# Minibinder design against a BON domain-containing protein

The target was a BON domain-containing protein from a Chloroflexota bacterium.

Target sequence: MAEERIADLDLKAKVEEALWYYEPLRQSLSPVSVEVDDGIVVLRGVVPTRIIKFHTLKLARSIPGVREVRDELLTDSDLEVAVGMALARDGRTKELLGHISANATYGTVVLTGYVESEEDKALVETIARQVPGVRRIVNRLHVEPQLVELSEAVPTPV

Starting binder sequence: MDKKKEKLLKKFKQEFERRMKKYFGDEPDDEVYEKFEKYFEKKWEEFEKELLKSGLSPSDMFVYFLDFLKKFDKKFEEFLIEEDEKR

Structure prediction before any mutation:
Amino acid sequence: MAEERIADLDLKAKVEEALWYYEPLRQSLSPVSVEVDDGIVVLRGVVPTRIIKFHTLKLARSIPGVREVRDELLTDSDLEVAVGMALARDGRTKELLGHISANATYGTVVLTGYVESEEDKALVETIARQVPGVRRIVNRLHVEPQLVELSEAVPTPV
Amino acid sequence: MDKKKEKLLKKFKQEFERRMKKYFGDEPDDEVYEKFEKYFEKKWEEFEKELLKSGLSPSDMFVYFLDFLKKFDKKFEEFLIEEDEKR
């Protein structure tokens, strides 16, 4: 127990040092979390791109003493898709999806676009905030009550 | 063809292309990028054909596109592993 814990702590420090020198990871306010148990390294956090994720995992695997690296990393793209899916699956926001955009940067999700009401604006934010891995929401949705339903006013001949 | 469906397809293609740029950053290896670009075009063509045949509502088309993006991200990770193993 004590000897295994000391070895794991030493390995954790070596992995953390290696990741520190990988510049794309230093730009995050919430760095990649490194946990080690019996030489198994678990990486958690949000990274910007899949290439950065790939290199992060490869770098961790290269450290002597690492038996296995388990990938619990998310990318900003993962968060954007997950927010979109959460909105699409909720009947209250499903029809708003075509008017909303979610863009993630290091786990901060900026919501832009249009909703019909302040209630919808708050609802979209609430759903997005509950998505695992989202660190912060910046809600820049505009309320435009007239925009969403104009298409039904006049039939268009084919 | 439904004009609303066509507009959504154009938006989906634009979003997919933007995400491709994020995968490679500023300066990808030309050989790796060219291989992935061919794969990307093939997968988009398959998705487009399936979506056009589907009869899905516009909101269900968004779910279908988001699922495609999720599956495509996983395939890109597999592609990176394969290319790394050739070294």

Every structure and outcome described here was computed, and none was measured in an experiment.

## R19->I and V63->I

In the starting binder, R19 on helix 1 hydrogen-bonded to target S77 and formed a salt bridge with target E80, while V63 on helix 3 grazed target M85 and A88. Introducing R19->I and V63->I left the predicted affinity about unchanged, so the starting design remained the running best.

Binder I19 only brushed target S77, E80 and V81, while binder I63 packed against target A88. The added packing may have offset the lost polar bonds, but this mutant could not separate the two effects.

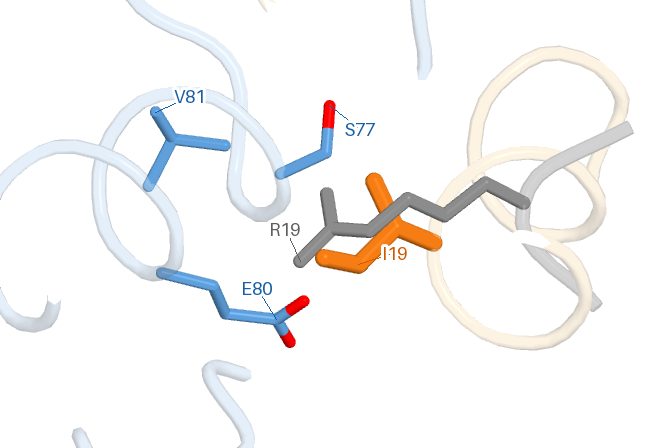
Binder R19->I near target S77, E80 and V81, with the old side chain in gray, the new one in orange and target residues in blue. These views use one predicted model apiece and draw its polar contacts as dashes; the text goes by what most predictions agree on, which may be fewer bonds.

## L80->F

Binder L80, on helix 3, rested against target I51 and F54. L80->F was flagged as a predicted affinity gain, and this mutant became the running best.

Binder F80 packed against target I51 and H55. Elsewhere, binder K11 reached target G98 and S101 and binder R18 reached target N103, although binder D73 lost its salt bridge with target R50. A broad aromatic ring probably suited the surface around target I51 better than leucine, and may have helped seat helix 1.

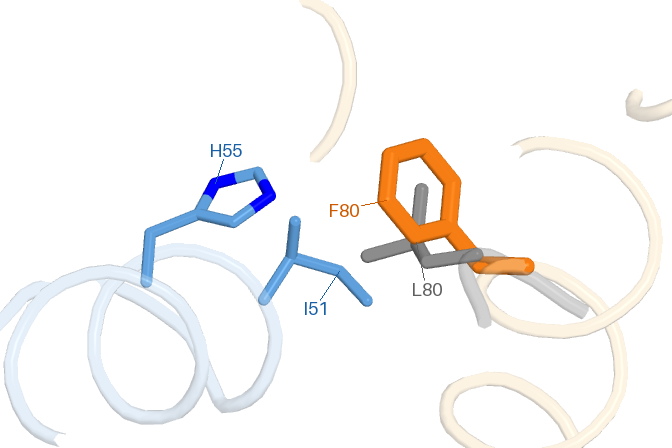
Binder L80->F beside target I51 and H55, with the old binder laid onto the new pose.

## K70->I

Binder K70, on helix 3, had no consistent contact with the target. Applied to the running best, K70->I was predicted to be detrimental to binding and was dropped.

Binder I70 met target V81, but binder V63 lost its packing on target M85, and binder E15 came near the like-charged target E80. Those changes may have cost more than the new hydrophobic contact returned.

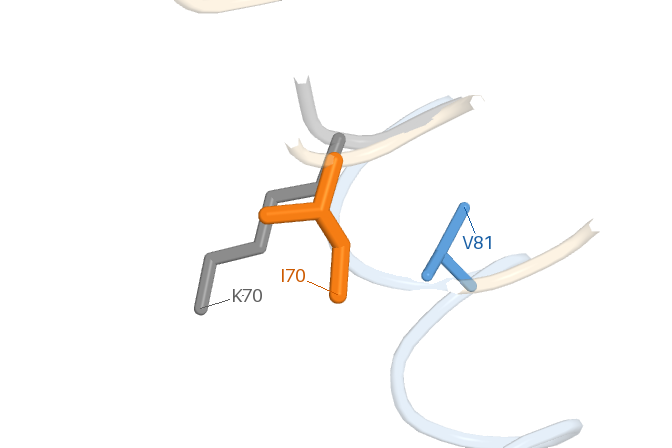
Binder K70->I beside target V81.

## S59->R and F80->W

Binder S59 lightly touched target K94 and E95, and binder F80 lay against target I51 and H55. Modelled with the target, the mutant carrying S59->R and F80->W seemed no different as a binder, and neither mutation was kept.

Binder R59 formed a salt bridge with target E95 but sat near the positive target K94, so attraction and repulsion may have cancelled. Binder W80 retained only target I51, suggesting that an aromatic ring on that residue mattered more than contact with target H55.

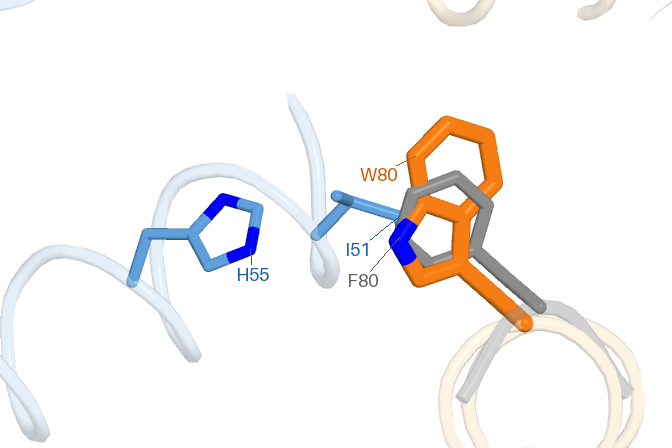
Binder F80->W beside target I51 and H55.

## Y23->E and S59->V

Binder Y23, on helix 1, packed against target T49 and I51, while binder S59 skimmed target K94 and E95. With Y23->E and S59->V in place, predicted binding stayed roughly level, and the running best stood.

Binder E23 contacted target T49 and R50 and hydrogen-bonded to the backbone of target R50 and I51. Binder V59 packed against target K94 and E95. However, the pose shifted and binder K11 lost target G98, I100 and S101, plausibly trading one set of contacts for another.

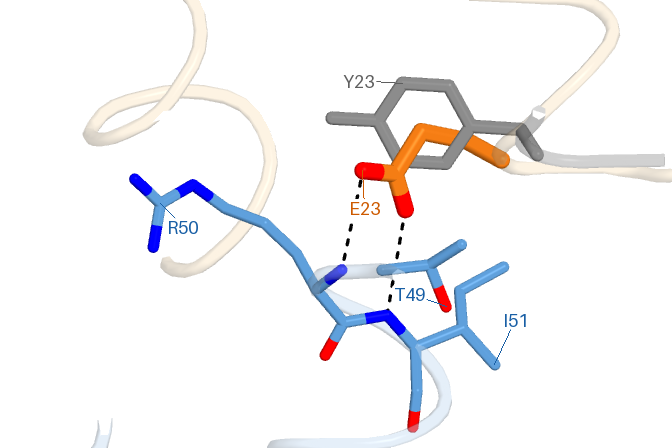
Binder Y23->E beside target T49, R50 and I51.

## F62->Q and E77->R

On helix 3, binder F62 covered target L97 and G98, and binder E77 lay against target R50 in a salt bridge. The predicted interaction suffered badly under F62->Q and E77->R, and both were discarded.

The mutant could not be placed reliably on the target. Glutamine removed an aromatic face from a nonpolar patch, and arginine put a positive charge where target R50 had found a negative partner. Either or both could have caused the loss.

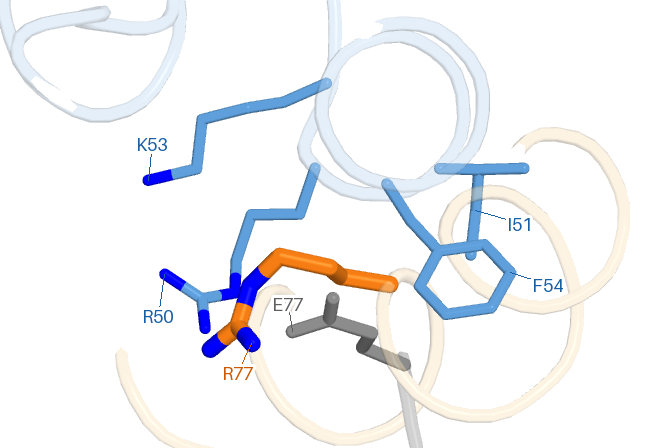
Binder E77->R near target R50, I51, K53 and F54, with the mutant laid onto the earlier design's pose.

## E27->D

Binder E27 sat in a loop without any steady target contact. Introducing E27->D left the computed affinity essentially unchanged, and it was not carried forward.

Binder D27 also stayed clear of the target, as expected for a shorter side chain of the same charge. A salt bridge appeared between binder K7 and target E152 without evident benefit.

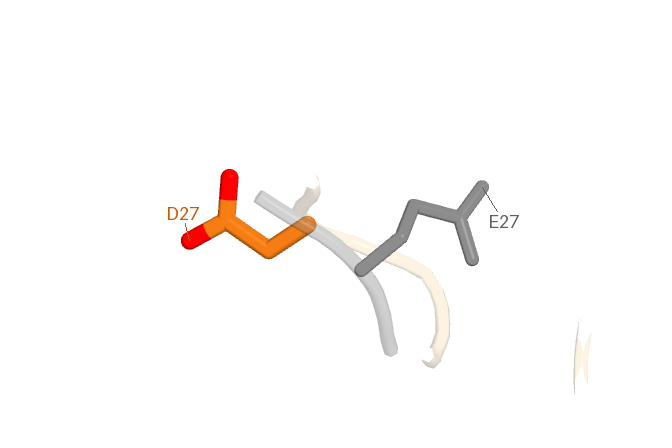
Binder E27->D, with no target residue close enough to be drawn.

## F80->G

The ring of binder F80 contacted target I51 and H55. F80->G was flagged as a large predicted affinity loss, so F80 stayed.

No dependable pose emerged. Glycine removed the side chain altogether and also tends to destabilize helices, so lost packing and a looser helix 3 were both plausible causes.

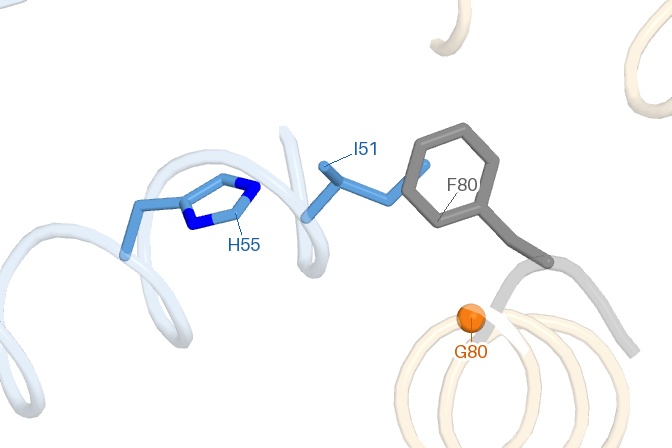
Binder F80->G beside target I51 and H55.

## L66->S

Binder L66, on helix 3, sat against V81, G84 and M85 of a target helix. L66->S was predicted to be highly detrimental to binding and was rejected.

The modelled complex was too uncertain to give contacts. Target G84 has no side chain, and leucine probably filled the resulting hollow between hydrophobic neighbours in a way that a small, polar serine could not.

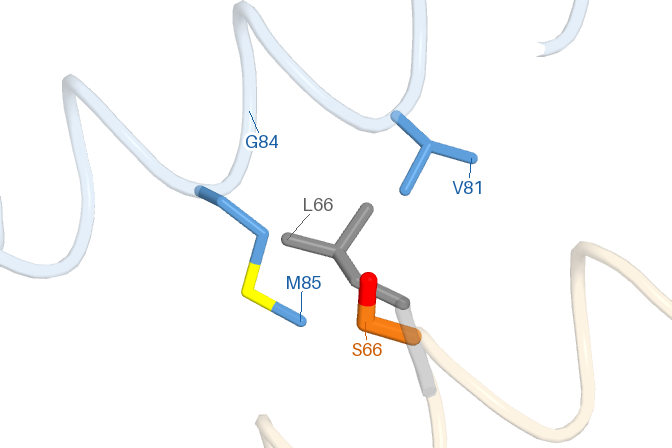
Binder L66->S near target V81, G84 and M85, with the mutant laid onto the earlier design's pose.

## R19->I

Binder R19 still bonded to target S77 and E80, and R19->I was now made alone, in the F80 background. In the modelled complex, this mutant appeared to be a much weaker binder, and it was not kept.

Binder I19 only grazed target S77 and E80. Binder Y23 moved from target T49 and I51 to target R50, on which binder E77 no longer packed. Losing arginine's polar bonds probably unsettled this region. The earlier neutral result could have reflected compensation by V63->I or the different contacts of the L80 background.

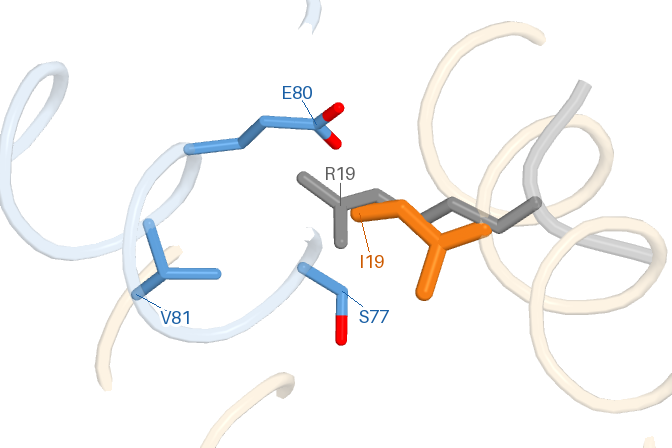
Binder R19->I beside target S77, E80 and V81.

## I81->V

Binder I81, on helix 3, packed against target F54. With I81->V in place, predicted binding fell sharply, and isoleucine was retained.

Binder V81 still touched target F54, so the local contacts did not explain the size of the loss. Farther away, binder K11 lost target G98, I100 and S101, and binder E15 approached target E80. The shorter side chain may have altered how the whole binder sat.

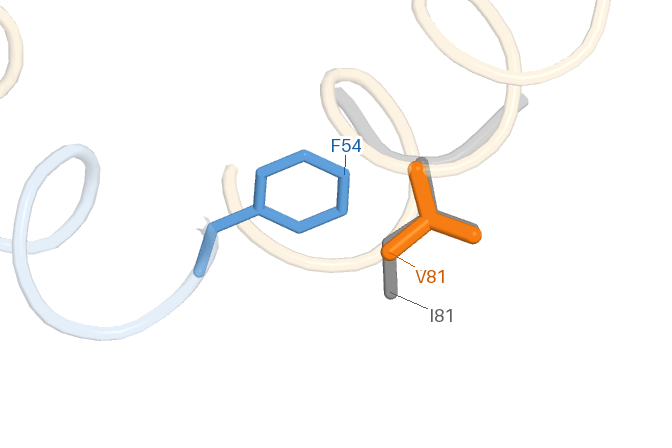
Binder I81->V beside target F54, with the old binder laid onto the new pose.

## L66->V

Binder L66 occupied the patch formed by target V81, G84 and M85. The computed interaction suffered severely with L66->V, leaving the running best as it was.

As with serine, there was no trustworthy pose, so hydrophobicity alone seemed insufficient. Valine probably lacked the reach of leucine, and its beta-branched shape is also less favorable in a helix.

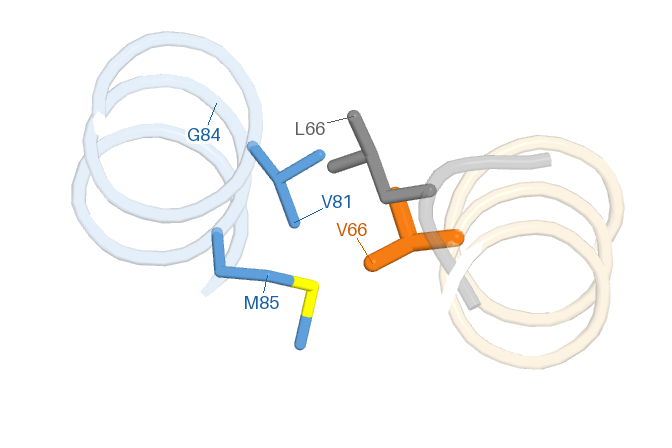
Binder L66->V beside target V81, G84 and M85.

## K22->I and Y23->N

Binder K22 formed a salt bridge with target E80 and hydrogen-bonded to the backbone of target A104, while binder Y23 rested on target T49 and I51. Introducing K22->I and Y23->N decreased the predicted affinity, and the pair was dropped.

Binder I22 scarcely reached target T49, and binder N23 only brushed target R50 and I51. Binder K11 and R18 also lost hydrogen bonds to the target strand. Helix 1 probably lost its grip, though neither mutation could be blamed alone.

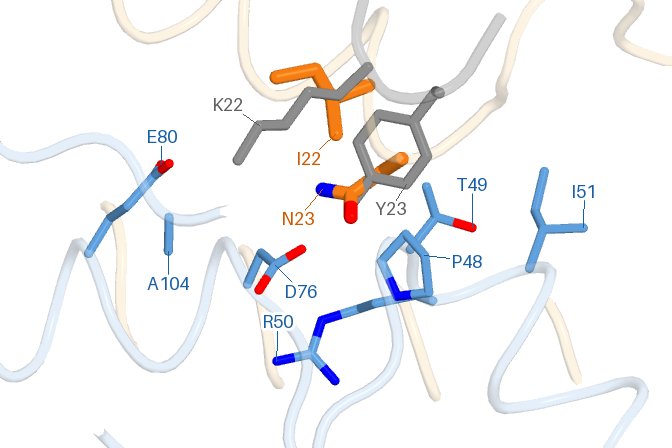
Binder K22->I and Y23->N among target P48, T49, R50, I51, D76, E80 and A104.

## E15->D and K22->E

Binder E15 hydrogen-bonded to target S101, and binder K22 linked target E80 and A104. The mutant with E15->D and K22->E was modelled as a seemingly weaker binder and was set aside.

The pose shifted, leaving binder D15 without a steady contact and binder E22 just touching target T49 and I51. Aspartate may have been too short for target S101, and glutamate was probably repelled by target E80, but their shares of the loss were unresolved.

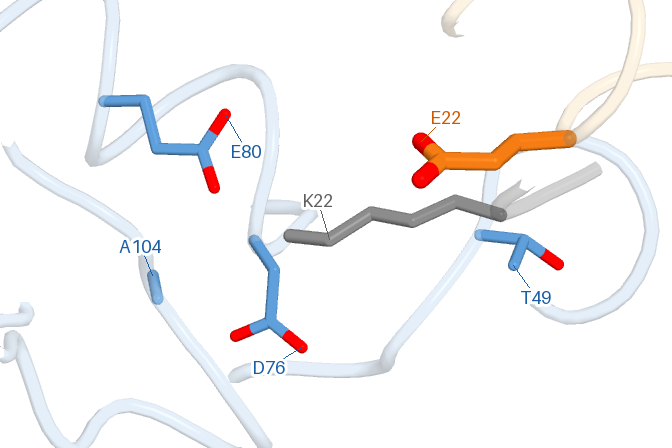
Binder K22->E near target T49, D76, E80 and A104.

## R18->E and L66->F

Binder R18 paired with target E80 and hydrogen-bonded to target N103, while binder L66 covered target V81, G84 and M85. With R18->E and L66->F in place, predicted binding stayed about level, and neither was adopted.

Binder E18 made no lasting contact, whereas binder F66 kept the leucine's partners and added target A88. Position 66 apparently had room for a larger hydrophobic side chain, whose extra packing may have masked a cost from the charge reversal.

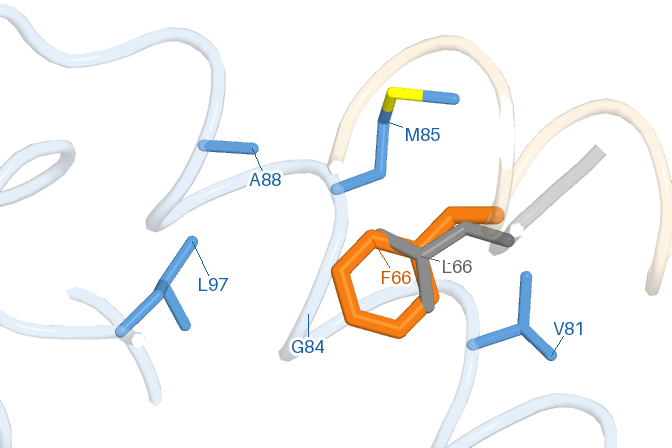
Binder L66->F among target V81, G84, M85, A88 and L97.

## K22->R and V63->I

Binder K22 bonded to target E80 and the backbone of target A104, and binder V63 packed against target M85. The predicted interaction benefited from K22->R and V63->I, and both joined L80->F in the new running best.

Binder R22 kept the lysine's bonds, added a hydrogen bond to target S77 and packed against target P48 and T49. Binder I63 stayed on target M85. Elsewhere, binder K74 gained target R50 and binder F80 lost target H55. Arginine's ability to engage several partners at once was a plausible cause, but the mutations were not tested separately.

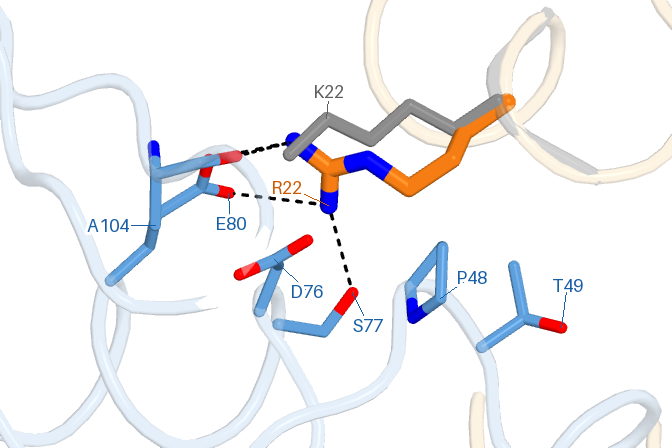
Binder K22->R among target P48, T49, D76, S77, E80 and A104.

## D73->G

Binder D73, in the middle of helix 3, made only glancing contact with target R50 and S77. Applied to the new running best, D73->G was predicted to be strongly detrimental to binding and was discarded.

Binder G73 still grazed target R50, but the pose shifted. Binder K11 lost its hydrogen bonds to target I100 and S101, and binder R18 lost its salt bridge with target E80. With so little direct contact at stake, glycine probably acted by weakening the helix.

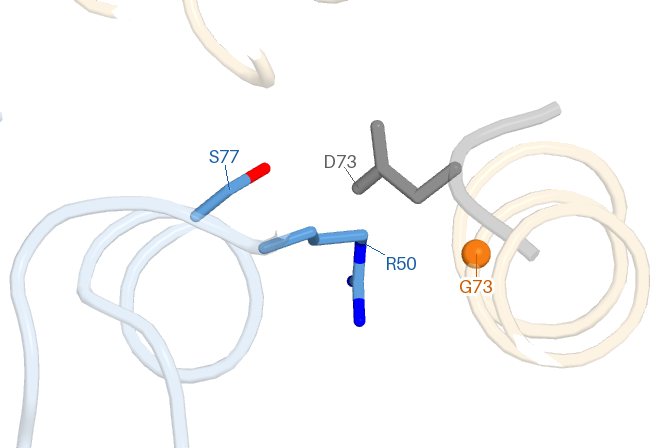
Binder D73->G beside target R50 and S77.

## F80->M

Binder F80 now packed against target I51 alone. F80->M was flagged as a predicted affinity loss, and phenylalanine was kept.

Binder M80 touched both target I51 and F54, yet binder K11, R18 and R19 lost hydrogen bonds to target S101, N103 and S77, respectively. Taken with leucine, tryptophan and glycine, this suggested that a rigid aromatic ring here helped hold helix 1 in position on the target.

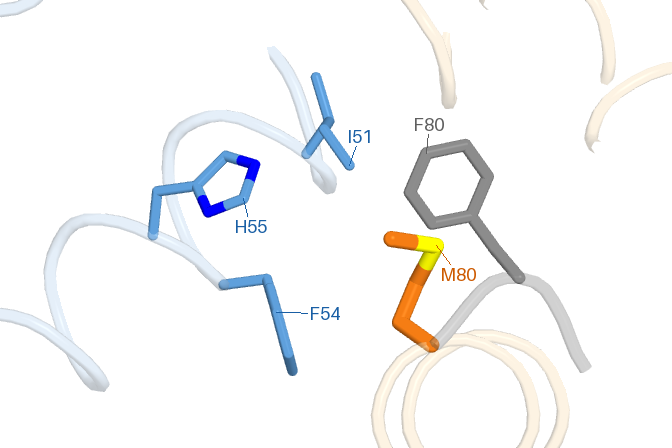
Binder F80->M beside target I51, F54 and H55.

## The design with K22->R, V63->I and L80->F

The overall best design carried these three mutations. It was predicted to bind better than the starting design, and its interface was modelled with confidence.

Final binder sequence: MDKKKEKLLKKFKQEFERRMKRYFGDEPDDEVYEKFEKYFEKKWEEFEKELLKSGLSPSDMFIYFLDFLKKFDKKFEEFFIEEDEKR

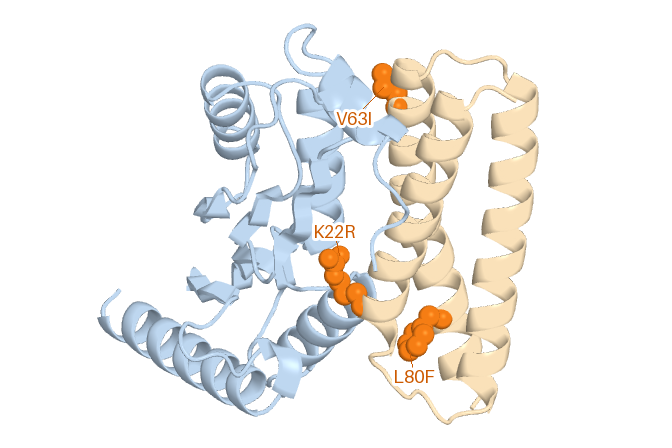
The whole final complex, with the target in pale blue, the binder in pale orange and the side chains changed by K22->R, V63->I and L80->F as orange spheres.

## What the target wants from a binder

On binder helix 3, the predictions favored large hydrophobic side chains. Position 66 needed leucine, or possibly phenylalanine, over target V81, G84 and M85. Position 80 did best with an aromatic ring on target I51, and position 81 preferred isoleucine to valine on target F54. Binder F62, I63 and L69 completed this face, against target L97, M85 and V81, while binder E77 supplied a negative partner for target R50. None of those four was tested alone.

On binder helix 1, the predictions favored long, positive side chains at positions 18, 19 and 22 around target E80, with the most direct evidence for R19. Binder K11 and E15 hydrogen-bonded to the target strand at S101, and binder Y23 covered target T49 and I51. Binder positions 27 and 59 appeared tolerant of the mutations tried.

The predictions argued against glycine in helix 3, smaller side chains at binder positions 66, 80 and 81, and stripping positive charge from around target E80. They also gave little reason to pursue a new local contact at the expense of helix 1's hydrogen bonds to the target strand.